Shaping a nanobody against an ArnR1-like winged helix protein

The target is an ArnR1-like winged helix-turn-helix domain-containing protein, possibly just one domain of it, and the binder is a nanobody (VHH). All structures and outcomes here are computed predictions, untested in the laboratory.

Target sequence: MKLGKEQIKDWIIFKLSYKRIWEKRHISETNLVKPYKEMKKNIIKQADILVKEGILVKFPHTGETHYHLNPRMGDKIKEIVRGYKP

Starting design: EVQLVESGGGLVQPGGSLRLSCAASGFTFSGYPMYWVRQAPGKGLEWVATIFPFFNEKYYVDSVKGRFTISRDNAKKSLYLQMNSLRAEDTAVYYCARGRYPLGGPTGTDYGVEYRGQGTLVTVSS

Structure prediction before any mutation:
């Protein structure tokens, strides 16, 4: 069963929204997974799925993959975040 | 039927502490993110803190960081808010609330619906 996968996706979205990581800001792969380095593979797998879904954008920067929320999906992102805070 | 019952509010002096509790029933508590919101007199709802079931990851509004701690006890189906160094601006009715199912859809009817209790009043006054 893949209950943890959906919770990881929602957590990524919430974390980036909480930190205001939209197009002008971005987060490195290393900082995205902190403090849960032991879960890196699982977290990055879900982040890449979110990129394929259009919710995140990724790009290379300073020798590492960076991510940010896709502003064009802002309404969808806000809907997801509203499920964890009004 | 989903029920959330808040308790632990009261009158406290500035600098004091209170511990709020939320008893949950009618759903699989351990699988849901939970959060606290508050409503000060004459104001709208303000988000206070969220705890995810995944990693027990915790998030706070800036005004309470370092003073409030959200926690949960899955065995007791209970959510807590430890409030230290209370200030007058913390005066509000505090509500616990259940977060939505993870992205990808629940199998039940509670998709994206927020449940909250009747609240517990915290008054911080000298």
């Amino acid at each position: 069963m893949k209950l943890g996968k959906e919770q990881i996706k929602d957590w990524i979205i919430f974390k980036l929204s909480y930190k205001r990581i939209w197009e002008k800001r971005h987060i490195s792969e290393t900082n995205l997974v902190k403090p849960y380095k032991e879960m890196k593979k699982n977290i990055i797998k879900q982040a890449d799925i979110l990129v394929k879904e259009g919710i995140l954008v990724k790009f290379p920067h300073t020798g590492e993959t960076h991510y940010h929320l896709n502003p064009r999906m802002g309404d969808k992102i806000k809907e997801i975040v509203r499920g964890y805070k009004p | 039927e989903v029920q959330l019952v808040e308790s632990g509010g009261g009158l406290v002096q500035p600098g004091g502490s209170l511990r709020l509790s939320c008893a949950a029933s009618g759903f699989t508590f351990s699988g849901y993110p939970m959060y606290w919101v508050r409503q000060a007199p004459g104001k709208g709802l303000e988000w206070v803190a969220t705890i995810f079931p995944f990693f027990n990851e915790k998030y706070y509004v800036d005004s309470v960081k370092g003073r409030f701690t959200i926690s949960r006890d899955n065995a007791k189906k209970s959510l807590y808010l430890q409030m230290n160094s209370l200030r007058a601006e913390d005066t509000a009715v505090y509500y616990c609330a259940r977060g939505r199912y993870p992205l990808g859809g629940p199998t039940g009817t509670d998709y994206g619906v927020e449940y909250r209790g009747q609240g517990t009043l915290v008054t911080v006054s000298s």

Numbering runs sequentially along each chain, without an antibody scheme. In the starting model, the binder's CDR2 aromatics F52 and Y59 lie against a target helix bearing W11, F14 and Y18, while binder E57 hydrogen-bonds to Y36 in a target loop. The target's tail, Y84 to P86, rests on binder P33 and Y35 of CDR1 and V37 and W47 of the framework. From CDR3, R100 forms a salt bridge with target D10.

Each candidate makes mutations in the working design, the best binder so far, and is compared with it.

Candidate 1. In CDR3, G99 grazes target G83, and L103 has no steady partner. What does G99D+L103F do?

Prediction: The pair is expected to hurt and is dropped. The model finds no reliable placement for this binder, so contacts cannot explain the loss. Both mutations add bulk, and either could be responsible.

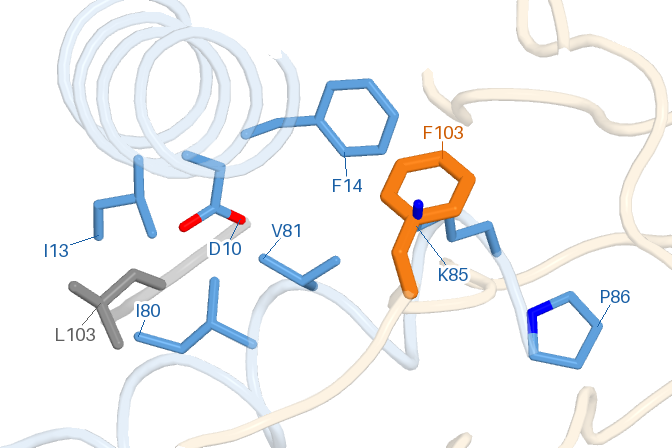
L103F laid onto the earlier design's pose near target D10, F14 and I80, with the old side chain gray, the new one orange and target residues blue. The close-ups each come from a single predicted structure, whose polar contacts are dashed; only those that persist from model to model count as bonds in the text.

Candidate 2. Y59 in CDR2 hydrogen-bonds to target W11 and lies against W11, F14 and Y18, while binder L103 makes no lasting contact. How does Y59N+L103F fare?

Prediction: Predicted affinity falls, and the working design stands. No dependable complex emerges. Asparagine is probably too small to cover the aromatic patch as tyrosine does, but L103F may also contribute.

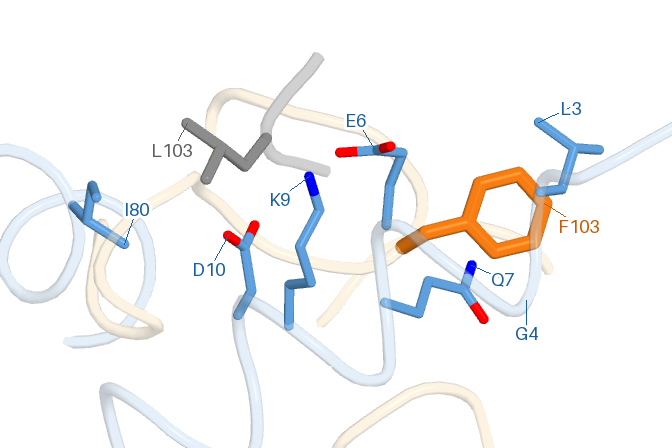
L103F laid onto the earlier pose, with target L3, Q7 and D10.

Candidate 3. T50 in CDR2 hydrogen-bonds to the backbone of target Y84. What follows from T50V?

Prediction: This is a poorer predicted binder and is set aside. Its position on the target is uncertain. Valine keeps threonine's shape but replaces the hydroxyl with a methyl, which suggests that the hydrogen bond helps hold the target's tail.

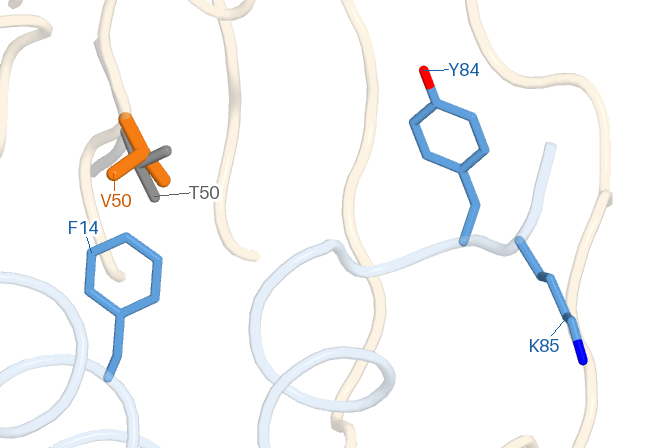
T50V with target F14, Y84 and K85.

Candidate 4. F52 in CDR2 nestles among target W11, F14 and Y84, while binder L103 lacks a regular partner. What is the effect of F52L+L103F?

Prediction: The pair is predicted to be deleterious and is dropped. The binder cannot be placed with confidence. Leucine may fill the aromatic cluster less well than a flat ring, though L103F again prevents a clean reading.

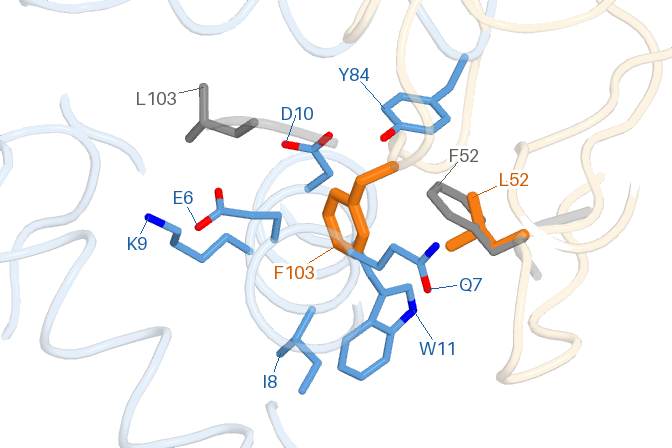
F52L+L103F laid onto the earlier pose, with target Q7, W11 and Y84.

Candidate 5. P33 in CDR1 rests against target Y84, and P106 in CDR3 has no steady contact. What happens with P33A+P106E?

Prediction: Predicted affinity rises, and both mutations enter the working design. A33 still meets target Y84, E106 finds no lasting partner, and binder W47 loses touch with target P86. These contacts do not explain the gain. Removing either proline might let its loop settle more comfortably.

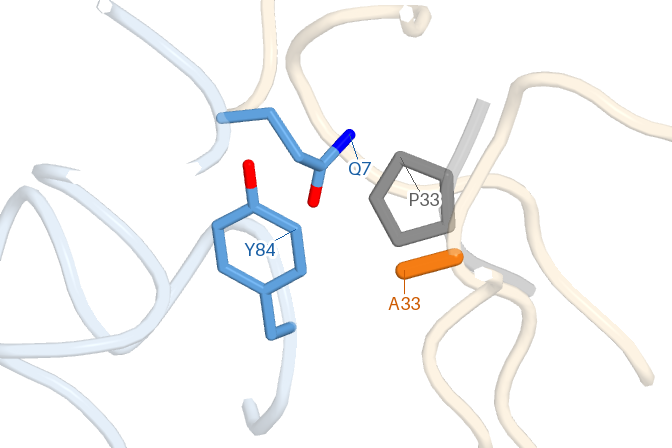
P33A with target Q7 and Y84.

Candidate 6. E57 in CDR2 leans on target Y36 and hydrogen-bonds to it. How does E57L compare?

Prediction: It is expected to reduce affinity, so glutamate stays. Leucine touches target W11 and Y36 but cannot make the hydrogen bond. Elsewhere, binder F55 reaches target L3, and binder Y101 leaves target D10. Nonpolar contact seems a poor substitute for the polar link.

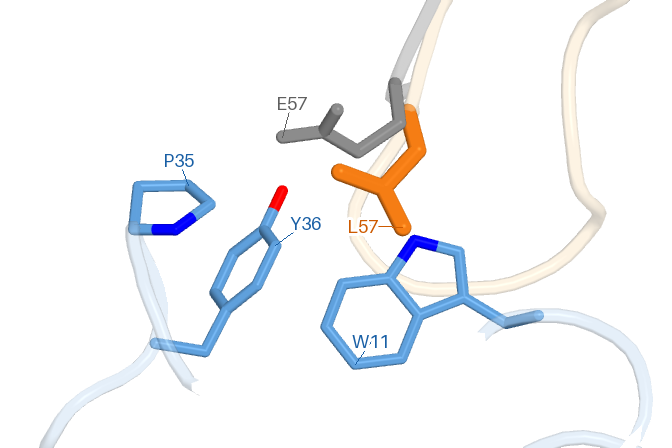
E57L with target W11, P35 and Y36.

Candidate 7. In CDR2, F54 now contacts target L3 and W11, while binder Y59 hydrogen-bonds to target W11 and covers F14 and Y18. What does F54I+Y59L do?

Prediction: This is a far poorer predicted binder and is discarded. No convincing bound arrangement is found. Both replacements are hydrophobic, so the missing ingredient may be ring shape, reach or the tyrosine hydroxyl. Each mutation's share is unknown.

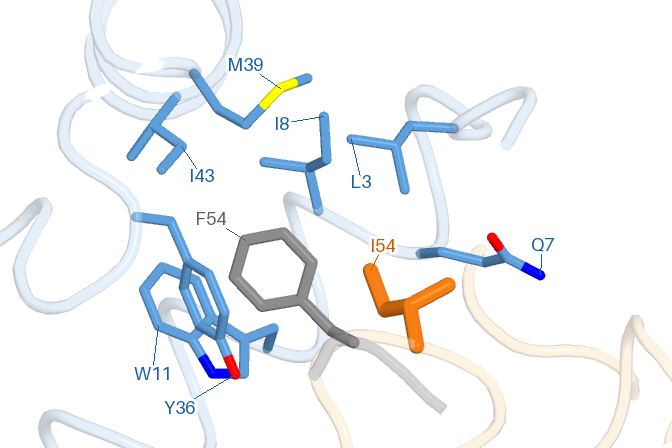
F54I with target L3, Q7, I8 and W11.

Candidate 8. In the working design, L103 of CDR3 lies against target M1 and Q7. What comes of L103S?

Prediction: It is expected to enhance affinity and is carried forward. Serine only brushes target Q7, while binder W47 and V113 both gain contact with target P86. A small polar residue may suit this edge of the interface and let the binder sit better against the tail.

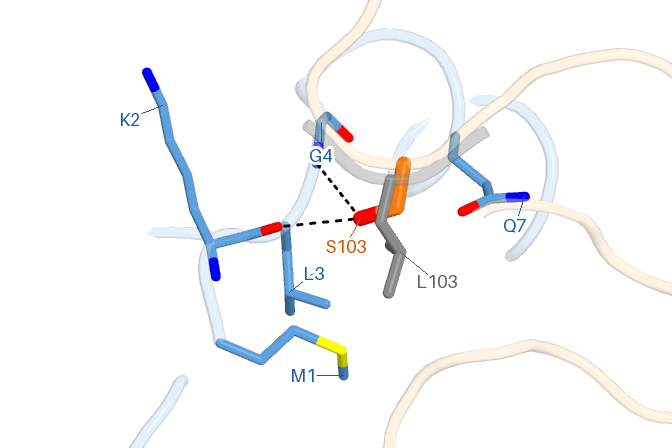
L103S with target M1, G4 and Q7.

Candidate 9. Binder E57 touches target W11 and Y36, with a hydrogen bond to the latter. What is expected of E57D?

Prediction: It is predicted to be neutral and is not adopted. Aspartate hydrogen-bonds to both target W11 and Y36. The backbone of binder G31 gains a hydrogen bond to target Q7, while binder V113 loses target P86. Set beside E57L, this suggests that the carboxylate matters more than side-chain length.

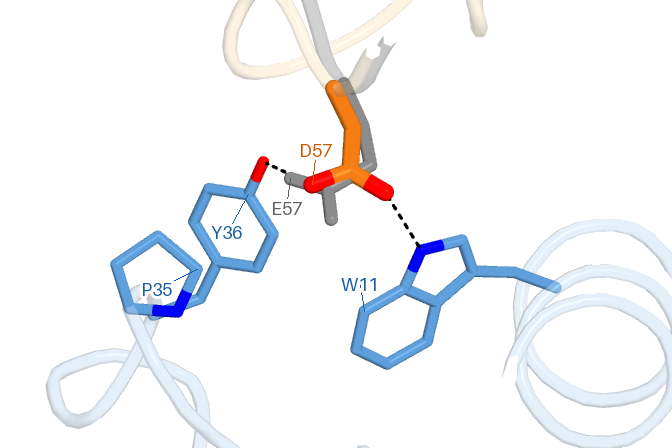
E57D with target W11, P35 and Y36.

Candidate 10. In CDR3, R98 has no stable target contact, and P102 just reaches target Q7. How does R98Y+P102L fare?

Prediction: Predicted affinity falls sharply, and the pair is dropped. Y98 skims target G83 and L102 meets target E6. Binder Y111 gains target E79 and R82, and the binder's G31 backbone bonds to target Q7. However, binder R100 loses its salt bridge to target D10, along with its backbone hydrogen bond and packing with target G83. The loop probably rearranges, giving up more than it gains.

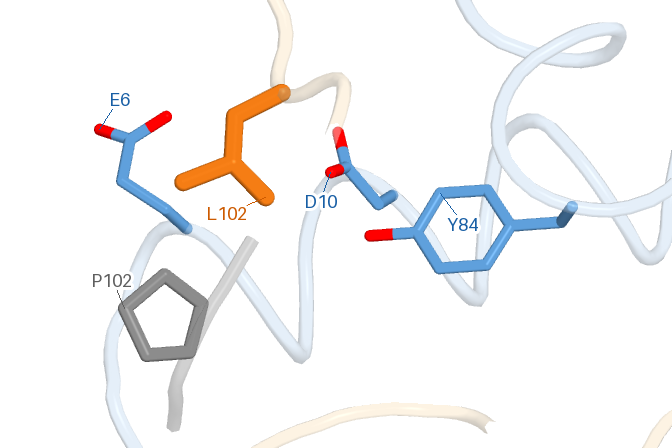
P102L with target E6, D10 and Y84, the old binder laid onto the new pose.

Candidate 11. Binder E57 contacts target W11 and hydrogen-bonds to target Y36, and binder S103 lightly touches target Q7. What does E57I+S103F do?

Prediction: It is expected to hurt greatly and is not kept. The model settles on no trustworthy complex. Isoleucine removes the carboxylate and phenylalanine restores bulk at 103. Earlier candidates suggest that both could be costly, but this one cannot separate them.

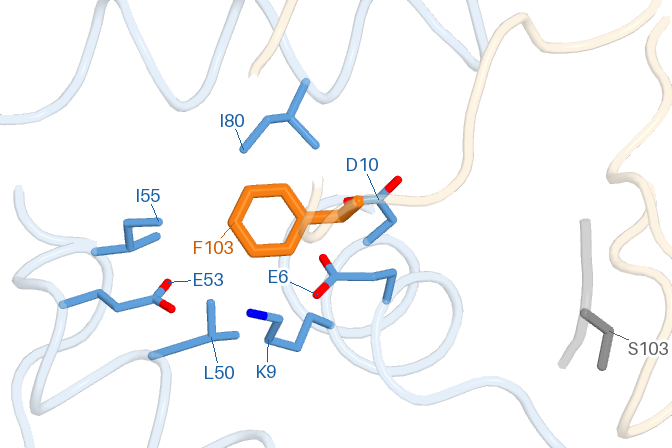
S103F laid onto the earlier pose, with target E6, K9 and D10.

Candidate 12. In CDR3, G99 and S103 make glancing contact with target G83 and Q7, respectively. What follows from G99S+S103D?

Prediction: Predicted affinity is about the same, so the working design stands. S99 rests against target Y84, and D103 meets target Q7 and hydrogen-bonds to the backbone of target G4. Binder R100 loses its salt bridge to target D10, and binder V113 leaves target P86. The gains and losses plausibly cancel.

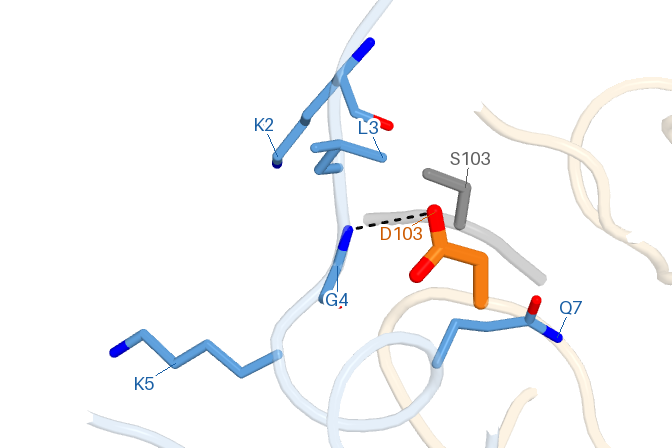
S103D with target G4, K5 and Q7.

Candidate 13. Binder E57 lies against target W11 and hydrogen-bonds to target Y36, while V113 in CDR3 touches target P86. What happens with E57R+V113I?

Prediction: The pair is predicted to be strongly deleterious and is discarded. No reliable binding geometry emerges. Arginine reverses the charge near target K15 and K34, which could cause repulsion, although the larger residue at 113 may also matter.

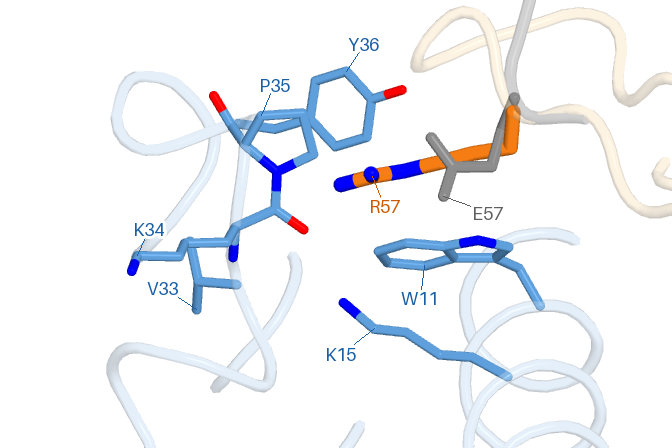
E57R laid onto the earlier pose, with target W11, K15, K34 and Y36.

Candidate 14. G104 in CDR3 has no persistent contact with the target. What is the effect of G104S?

Prediction: It is expected to make little difference, and glycine stays. Serine finds no partner either, and binder Y111 loses contact with target G83. The position appears to tolerate a side chain.

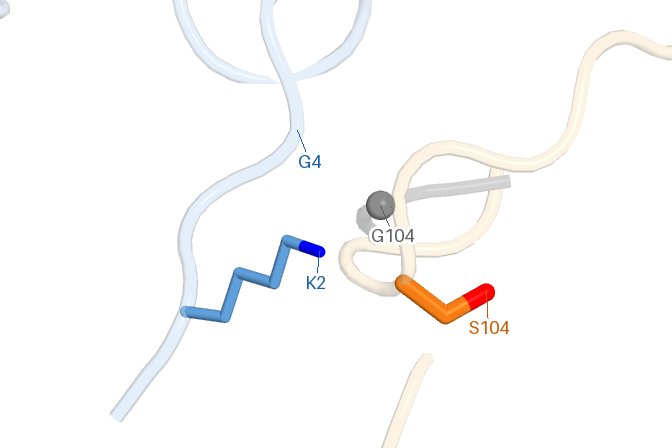
G104S with target K2 and G4.

Candidate 15. F55 in CDR2 sits against target Y36 and M39, and G99 in CDR3 grazes target G83. How does F55M+G99H compare?

Prediction: It is expected to reduce affinity greatly and is dropped. The binder shifts on the target. M55 keeps only target Y36, and H99 hydrogen-bonds to the backbone of target I80. Binder Y35 trades target P86 for G83, binder F54 trades target L3 for I8, and binder R100 loses its salt bridge. Histidine's bulk may displace the binder, or losing the ring at 55 may loosen it.

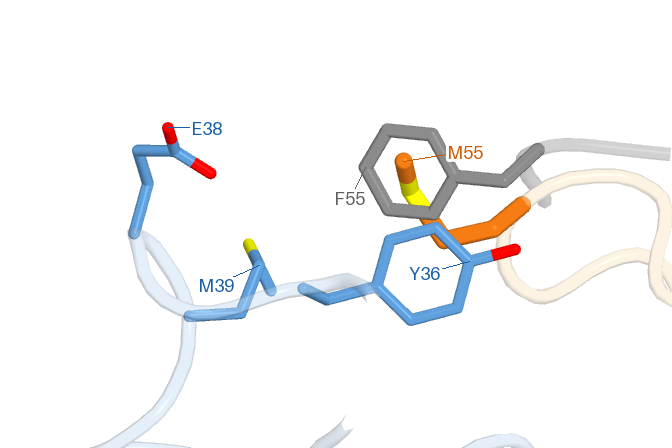
F55M with target Y36, E38 and M39.

Candidate 16. In CDR3, neither Y101 nor G104 steadily touches the target. What does Y101N+G104R do?

Prediction: This is a better predicted binder, and both mutations are kept. N101 only brushes target Q7 and R104 has no fixed partner, so contacts leave the gain unexplained. Added positive charge might complement target E6 and D10 from a distance, but neither mutation can be credited alone.

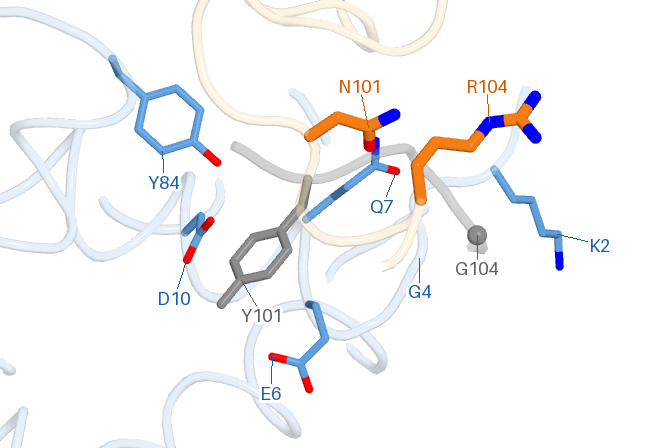
Y101N+G104R with target E6, Q7 and D10.

The best design overall is candidate 16, which carries P33A+Y101N+L103S+G104R+P106E. It is a far better predicted binder than the start, and its interface is modelled with moderate confidence.

Final design: EVQLVESGGGLVQPGGSLRLSCAASGFTFSGYAMYWVRQAPGKGLEWVATIFPFFNEKYYVDSVKGRFTISRDNAKKSLYLQMNSLRAEDTAVYYCARGRNPSRGETGTDYGVEYRGQGTLVTVSS

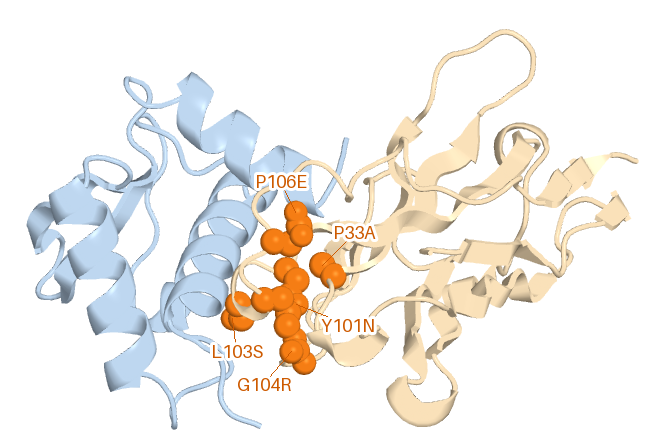
The whole final complex, with the target pale blue, the binder pale orange and side chains that differ from the start as orange spheres.

For this target, the predictions favor an aromatic CDR2. Binder F52 and Y59 cover the target's W11, F14 and Y18 patch, while binder F54 and F55 extend the surface toward target L3, Y36 and M39. Every candidate that removes one of these rings is a poorer predicted binder, though each carries a second mutation. Single mutations give clearer support for a hydroxyl at binder position 50, facing the target Y84 backbone, and a carboxylate of either length at 57, facing target Y36.

In the model, binder A33, Y35, V37 and W47 give the target's tail a largely hydrophobic seat. Binder R100 ties CDR3 to target D10 and G83, although losing its salt bridge can apparently be offset. Nearby, the predictions favor a small residue at binder position 99 and a small polar one at 103, along with the pairs P33A+P106E and Y101N+G104R.

They argue against hydrophobic residues at 57 and, on the evidence of paired mutations only, against arginine at 57, phenylalanine at 103, aspartate or histidine at 99, and R98Y+P102L. Overall, they favor preserving the aromatic core and its hydrogen bonds while making the edge of CDR3 more polar.